# Antibody substitutions against a Salmonella transmembrane regulator

The target is a transmembrane regulator from Salmonella enterica I.

Target sequence: MSQNNYLIDKRVILDCERMTLSCAGESITISESERSLLIAFYEGLFKKDDLINYVWGRKGVVVSDASYYKLINQLRGSFDKIGLKGASVVTRPRVGVLLSVSIETVE

Starting antibody Fv, numbered sequentially along each chain: VH: DVQLVESGGGLVQPGGSRKLSCSASGFRLTKNRSHWVRQAPEKGLEWVAYILQEGGMAYYADTVKGRFTISRDDPKNTLFLQMTSLRSEDTAMYYCVRDRIRRSGKPGFFWGQGTTLTVSS VL: DIVMTQATSSVPVTPGESVSISCRSSKSVDPFFGGNSVYWFLQRPGQSPQLLIYRASGRGSGVPDRFSGSGSGTAFTLTISRLEAEDVGVYYCMQNWNNIFTFGAGTKLELK

Folding the sequences together gives this model.
């Protein structure tokens, strides 16, 4: 199965094979879980249980709520590093977590 | 040409099983969200299930959970709905629906012509 | 769970008049990327549903400008100005905020 790459905020490339975020010639490595979380946002998932299931549950992995919150913060850190604002990963209480910027396929 | 062709309907006894197919052409199911939507005779539209573009993760209406399974054969570009423990209230026209939601611009909804399932003694 | 309510099940109409159809959601249908995730479909007898309005107010491809949509939050309206005989059928509102489709029960327009 071929894997799509994604364009975030019309300027940052998620390379799913290399597991990198890149912008204007700069690049950082992200974790497999961060890649999966970004794809889950692309798929329109936003509820905590749906995000946990997409990142871990469908692979047979059970994790704690702490792992979920740690992942969210990790992604915010990666966004800051590549020049997206960490605040673009938005927590809406009692709704879930969503991106305030666009994510779309490039292929 | 974009086309969705449903098949596999017909008459089934209560408690029976049936697998519906939806063959897609003119686009790839792996690049779109795919849904089953049904309409009982002289009734409104009821969403049944959808499958994500990537992976096998799927979502179901409460009325069909545990009895229906949506799946996709990517090489054949075909969507399926496996139905078990069928009931009379499952009698309906079943549509497959392509769902290409865009953040801006027009969405890419496309409906097949449907296949009729009748669950009756 | 979100419920979409079309309080009126049938509206007798006359060609040339303006008609409005209402739809109310039980919760706000605020999509992640802006706009309201409410859609209007027309189903003519013997046909599959046809998209009329997307994201509350946008007209679908090939949809005449006599169809317009408005509303936000929990209250949405489809308006047909200068109704034509071919506009009869059942009108459904639909939301897809959580990626599932939730339809209203439909509002049938019938010629008097």

All structures and binding outcomes here are computed, not measured.

## Trial 1: light N99D

Q: What does a negative charge in CDR-L3 do?

A: Light N99D is predicted to weaken binding. Light Asn99 hydrogen-bonds to the backbone of target Gly44. Aspartate loses that bond and sits near target Asp50, and the pose shifts. Repulsion between the two acids is a likely cause.

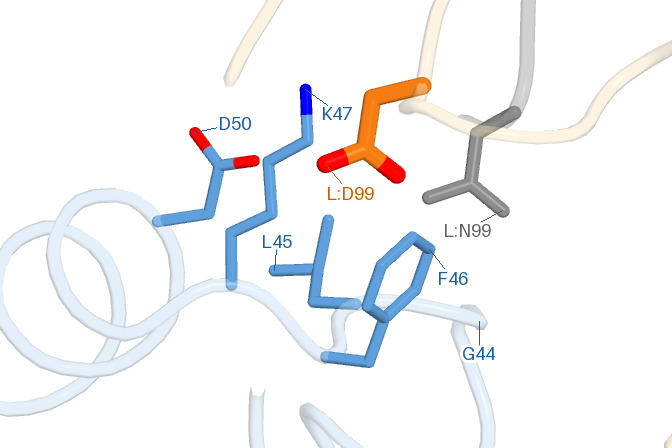
Light N99D near target Gly44 and Asp50, with the old binder overlaid on the new pose (old side chain gray, new orange, target blue). Here and below, any dashes link polar atoms that lie close in one sampled model; some don't hold up in repeat predictions, and the text doesn't count them.

## Trial 2: light F32I

Q: How does isoleucine compare with phenylalanine in CDR-L1?

A: Light F32I ranks about level, so the starting design remains the incumbent. Light Phe32 rests against target Phe46 and Leu98, whereas isoleucine meets Val90 and Leu98. One hydrophobic contact seems to replace another.

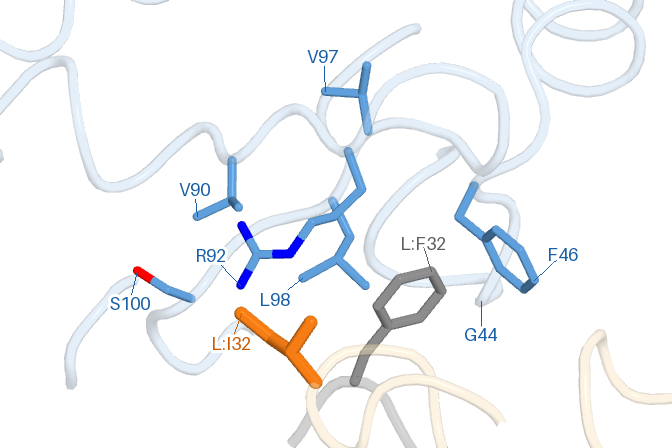
Light F32I with target Phe46, Val90 and Leu98.

## Trial 3: light F32Y

Q: What if that ring gains a hydroxyl?

A: Light F32Y is expected to hurt. Tyrosine keeps the contact with target Leu98 but loses Phe46 without gaining Val90. A polar tip may be a poor match for this hydrophobic patch.

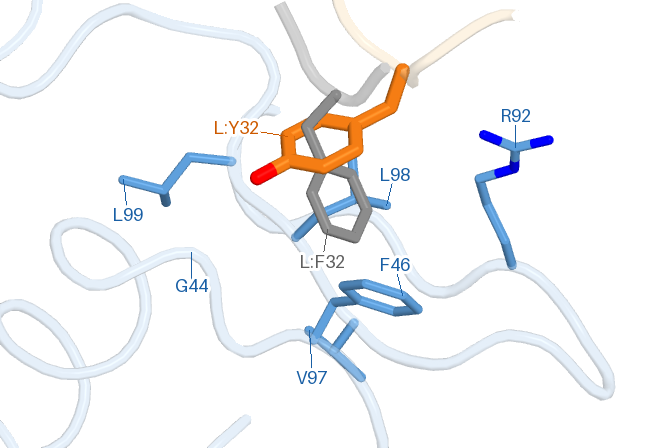
Light F32Y with target Phe46 and Leu98.

## Trial 4: heavy K31S + Y50D + L52I + light F32K

Q: What happens when both chains change together?

A: Heavy K31S + Y50D + L52I + light F32K ranks far lower. In the incumbent, heavy Lys31 hydrogen-bonds to target Asn4, heavy Tyr50 grazes target Leu45, and heavy Leu52 leans on target Glu43 and Tyr54. Light Phe32 covers target Phe46 and Leu98. The variant cannot be placed reliably. New charges beside hydrophobic surfaces may be costly, but no single substitution can be blamed.

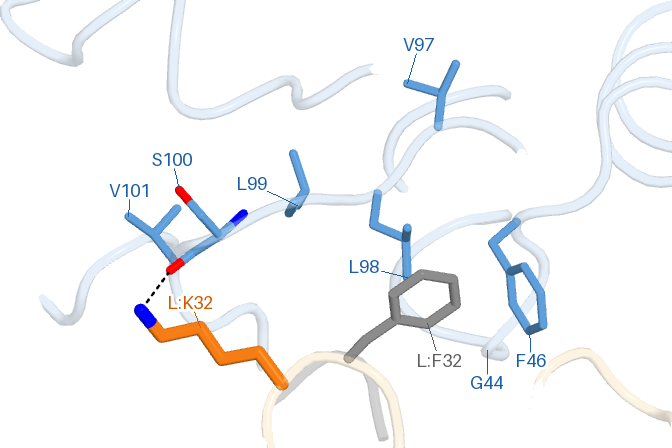
Light F32K with target Phe46, Val97 and Leu98.

## Trial 5: heavy L52P + Q53F + Y59M + light F32Y

Q: How does a remodelled CDR-H2 fare alongside light Tyr32?

A: Heavy L52P + Q53F + Y59M + light F32Y is a much poorer predicted binder. Besides heavy Leu52 and light Phe32, it replaces heavy Gln53, which hydrogen-bonds to target Tyr42, and heavy Tyr59, which lies against target Leu45 and Asp50. The new pose is too uncertain to interpret. Proline may distort the loop, though only light F32Y has been tested alone.

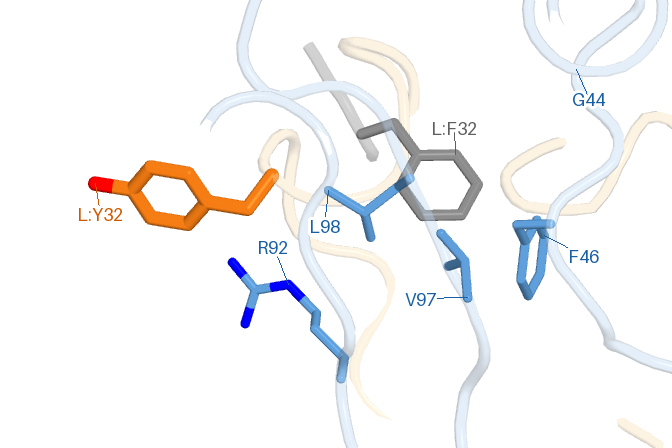
Light F32Y near target Phe46 and Leu98, with the variant overlaid on the earlier pose.

## Trial 6: heavy R33P

Q: What does proline do in CDR-H1?

A: Heavy R33P is predicted to destabilize the complex severely. Heavy Arg33 only brushes target Glu43, yet the variant has no dependable pose. Proline restricts the backbone and lacks an amide hydrogen, so altered loop shape is a plausible explanation.

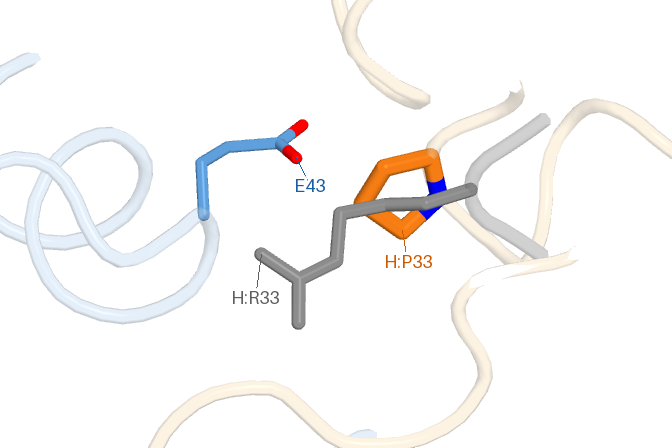
Heavy R33P with target Glu43.

## Trial 7: heavy Q53R

Q: What does a positive charge in CDR-H2 do?

A: Heavy Q53R is predicted to strengthen binding and becomes the incumbent. Like glutamine, arginine lies against target Tyr42, hydrogen-bonds to it, and uses its backbone to bond with target Glu43. It adds a hydrogen bond to the Tyr42 backbone and a salt bridge to Glu43, while neighbouring heavy Glu54 gains contacts with target Ile39 and Tyr54. Any of these could contribute.

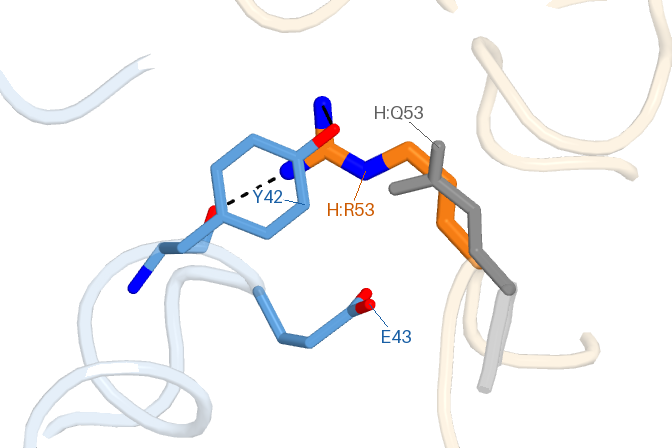
Heavy Q53R with target Tyr42 and Glu43.

## Trial 8: heavy R53I + E54R + M57V + I101K

Q: What comes of redistributing charge across CDR-H2 and CDR-H3?

A: Heavy R53I + E54R + M57V + I101K ranks higher, and all four substitutions carry forward. Heavy Ile53 gives up arginine's side-chain bonds and nestles against target Tyr42 and Glu43. Heavy Arg54 hydrogen-bonds to target Tyr6, where glutamate reaches Ser2 and Asn4.

Heavy Val57 keeps methionine's contact with target Arg58 but drops Asn53 and Tyr54. Heavy Ile101 touches target Glu43, while its lysine replacement finds no lasting partner. This trial cannot apportion the credit.

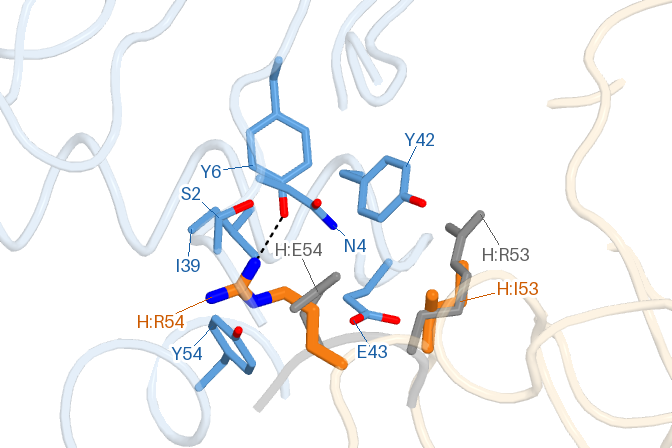
Heavy R53I + E54R with target Asn4, Tyr6, Tyr42 and Glu43.

## Trial 9: heavy R33Q

Q: How does a neutral amide compare with heavy Arg33?

A: Heavy R33Q is a poorer predicted binder. Arginine now hydrogen-bonds to the backbone of target Glu43, and glutamine bonds to its side chain as well. However, heavy Arg54 loses target Tyr6 and light Trp97 loses target Val95, which may outweigh the local gain.

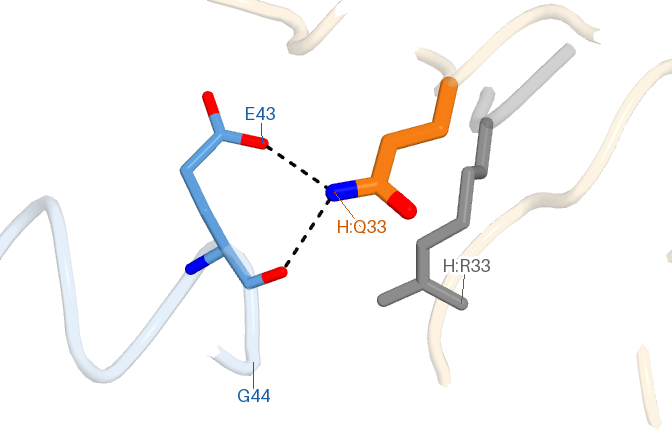
Heavy R33Q with target Glu43 and Gly44.

## Trial 10: heavy R54E

Q: What if heavy position 54 returns to glutamate?

A: Heavy R54E leaves predicted binding essentially unchanged, and the incumbent keeps arginine. Glutamate trades a hydrogen bond to target Tyr6 for one to Asn4. Both residues touch target Ile39 and bond to Glu43 through their own backbone, which may matter more than charge.

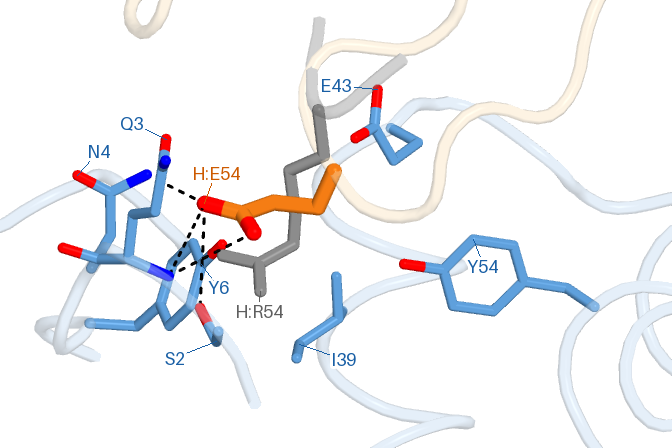
Heavy R54E with target Asn4, Tyr6, Ile39 and Glu43.

## Trial 11: light F32L

Q: How does leucine fare at light position 32?

A: Light F32L is expected to help and joins the incumbent. Phenylalanine by now sits against target Val90 and Arg92, whereas leucine meets Val90, Leu98 and Ser100. Light Asp30 gains a salt bridge to target Arg92, and light Phe33 gains target Phe46 and Gly96, although CDR-L3 loses some contacts.

Leucine's shape may let the loop settle more closely. Isoleucine brings no such gain in trial 2, though on a different background.

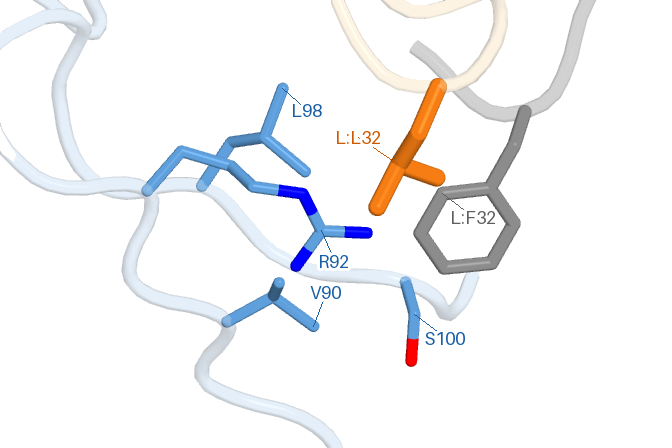
Light F32L with target Val90, Arg92, Leu98 and Ser100.

## Trial 12: heavy I53R

Q: What if heavy position 53 returns to arginine?

A: Heavy I53R is predicted to weaken binding sharply. Arginine swaps isoleucine's packing against target Glu43 for a salt bridge and regains the bond to the target Tyr42 backbone, while light Asn99 slips off target Gly44. These contacts do not explain so large a drop. Arginine outranks glutamine earlier but trails isoleucine here, perhaps because it now sits beside another positive residue, heavy Arg54.

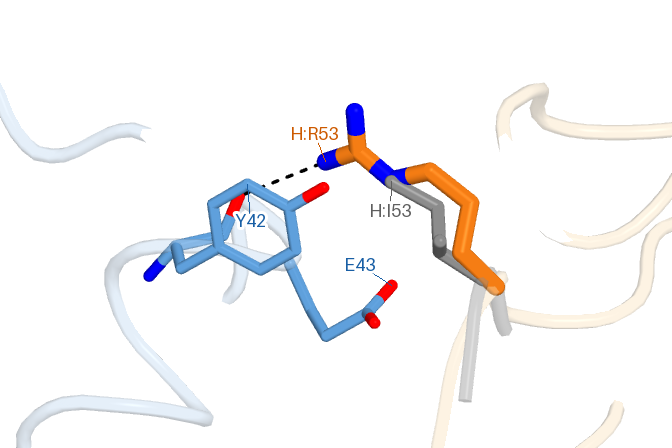
Heavy I53R with target Tyr42 and Glu43.

## Trial 13: heavy R33K

Q: How does lysine compare with heavy Arg33?

A: Heavy R33K ranks lower. Arginine only skims target Glu43 in this incumbent, whereas lysine hydrogen-bonds to its backbone. Light Asn99 meanwhile moves its bond from that backbone to target Gly44. The contacts offer no clear cause, but positive charge alone seems insufficient.

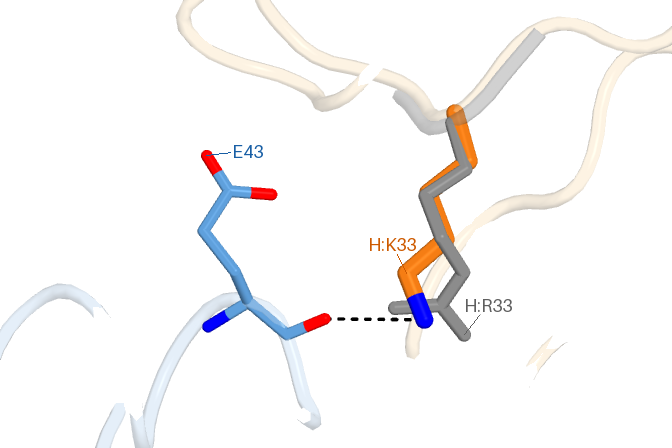
Heavy R33K with target Glu43.

## Trial 14: light F33N

Q: What does a small polar residue do at light position 33?

A: Light F33N is predicted to destabilize the complex. Phenylalanine spreads across target Phe46, Arg92 and the stretch from Val95 to Leu98, while asparagine holds no consistent contact. Light Asp30 also loses its salt bridge, and light Leu32 loses target Val90, suggesting that the ring anchors the loop.

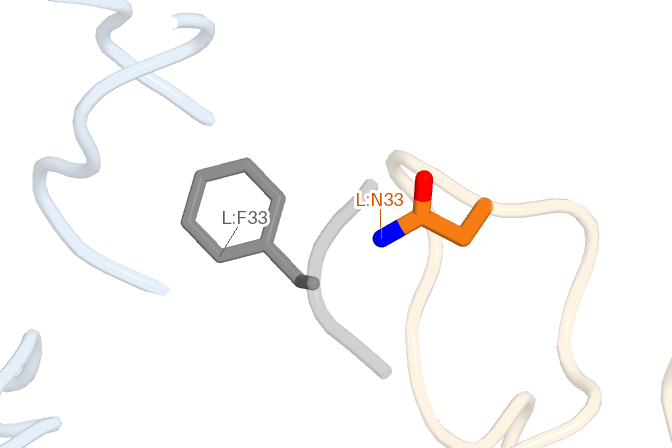
Light F33N, with the old binder overlaid on the new pose and no target residues drawn.

## Trial 15: light W97L

Q: How does leucine compare with tryptophan in CDR-L3?

A: Light W97L is expected to hurt. Tryptophan presses against target Phe46 and Lys47, but leucine scarcely reaches Phe46. Light Phe33 gains target Ser100 but loses Phe46 and Arg92, and the light Asp30 salt bridge breaks. The large ring probably helps position the neighbouring loop.

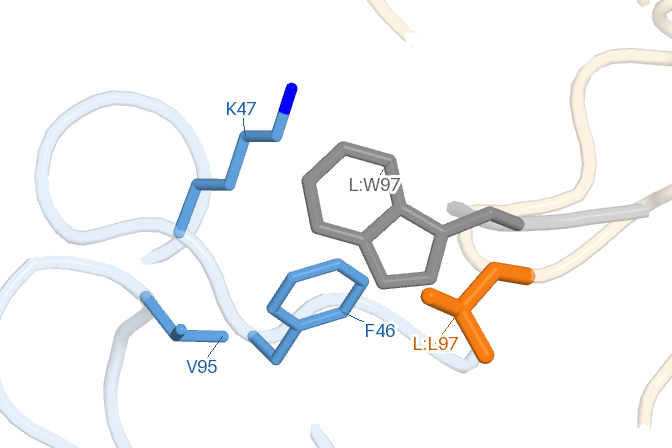
Light W97L with target Phe46, Lys47 and Val95.

## The resulting design

The best design is the incumbent from trial 11, carrying heavy Q53I + E54R + M57V + I101K + light F32L. It ranks far higher than the start, and its interface is modelled with confidence.

Final sequence: VH: DVQLVESGGGLVQPGGSRKLSCSASGFRLTKNRSHWVRQAPEKGLEWVAYILIRGGVAYYADTVKGRFTISRDDPKNTLFLQMTSLRSEDTAMYYCVRDRKRRSGKPGFFWGQGTTLTVSS VL: DIVMTQATSSVPVTPGESVSISCRSSKSVDPLFGGNSVYWFLQRPGQSPQLLIYRASGRGSGVPDRFSGSGSGTAFTLTISRLEAEDVGVYYCMQNWNNIFTFGAGTKLELK

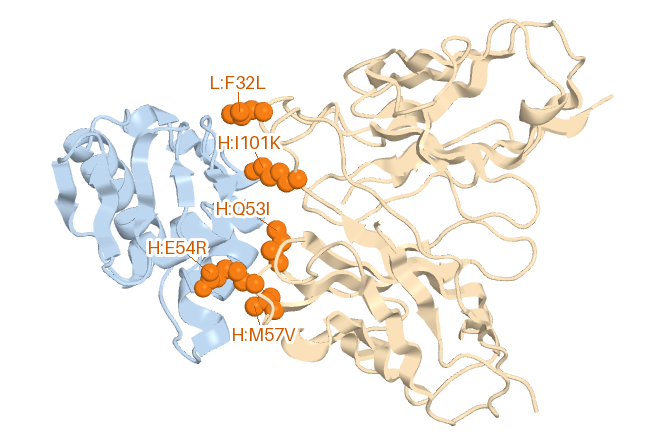
The final complex, with the target pale blue, the binder pale orange and side chains that differ from the start as orange spheres.

## What this target wants

On the light chain, the predictions favor hydrophobic coverage of target Phe46, Val90 and Leu98. Aromatic light Phe33 and Trp97 supply it together with aliphatic Leu32, while light Asp30 pairs with target Arg92. At light position 99, near target Asp50, a neutral amide is preferred to an acid.

On the heavy chain, they favor isoleucine at position 53, against target Tyr42 and Glu43, and arginine at heavy position 33. Heavy position 54 accepts either arginine or glutamate. Heavy Leu52, Val57 and Tyr59 add packing, though none is tested alone.

The predictions argue against proline at heavy position 33, arginine at heavy 53 beside Arg54, tyrosine at light 32, and removing the rings at light 33 or 97. An added hydrogen bond or salt bridge to target Glu43 does not by itself make a better predicted binder.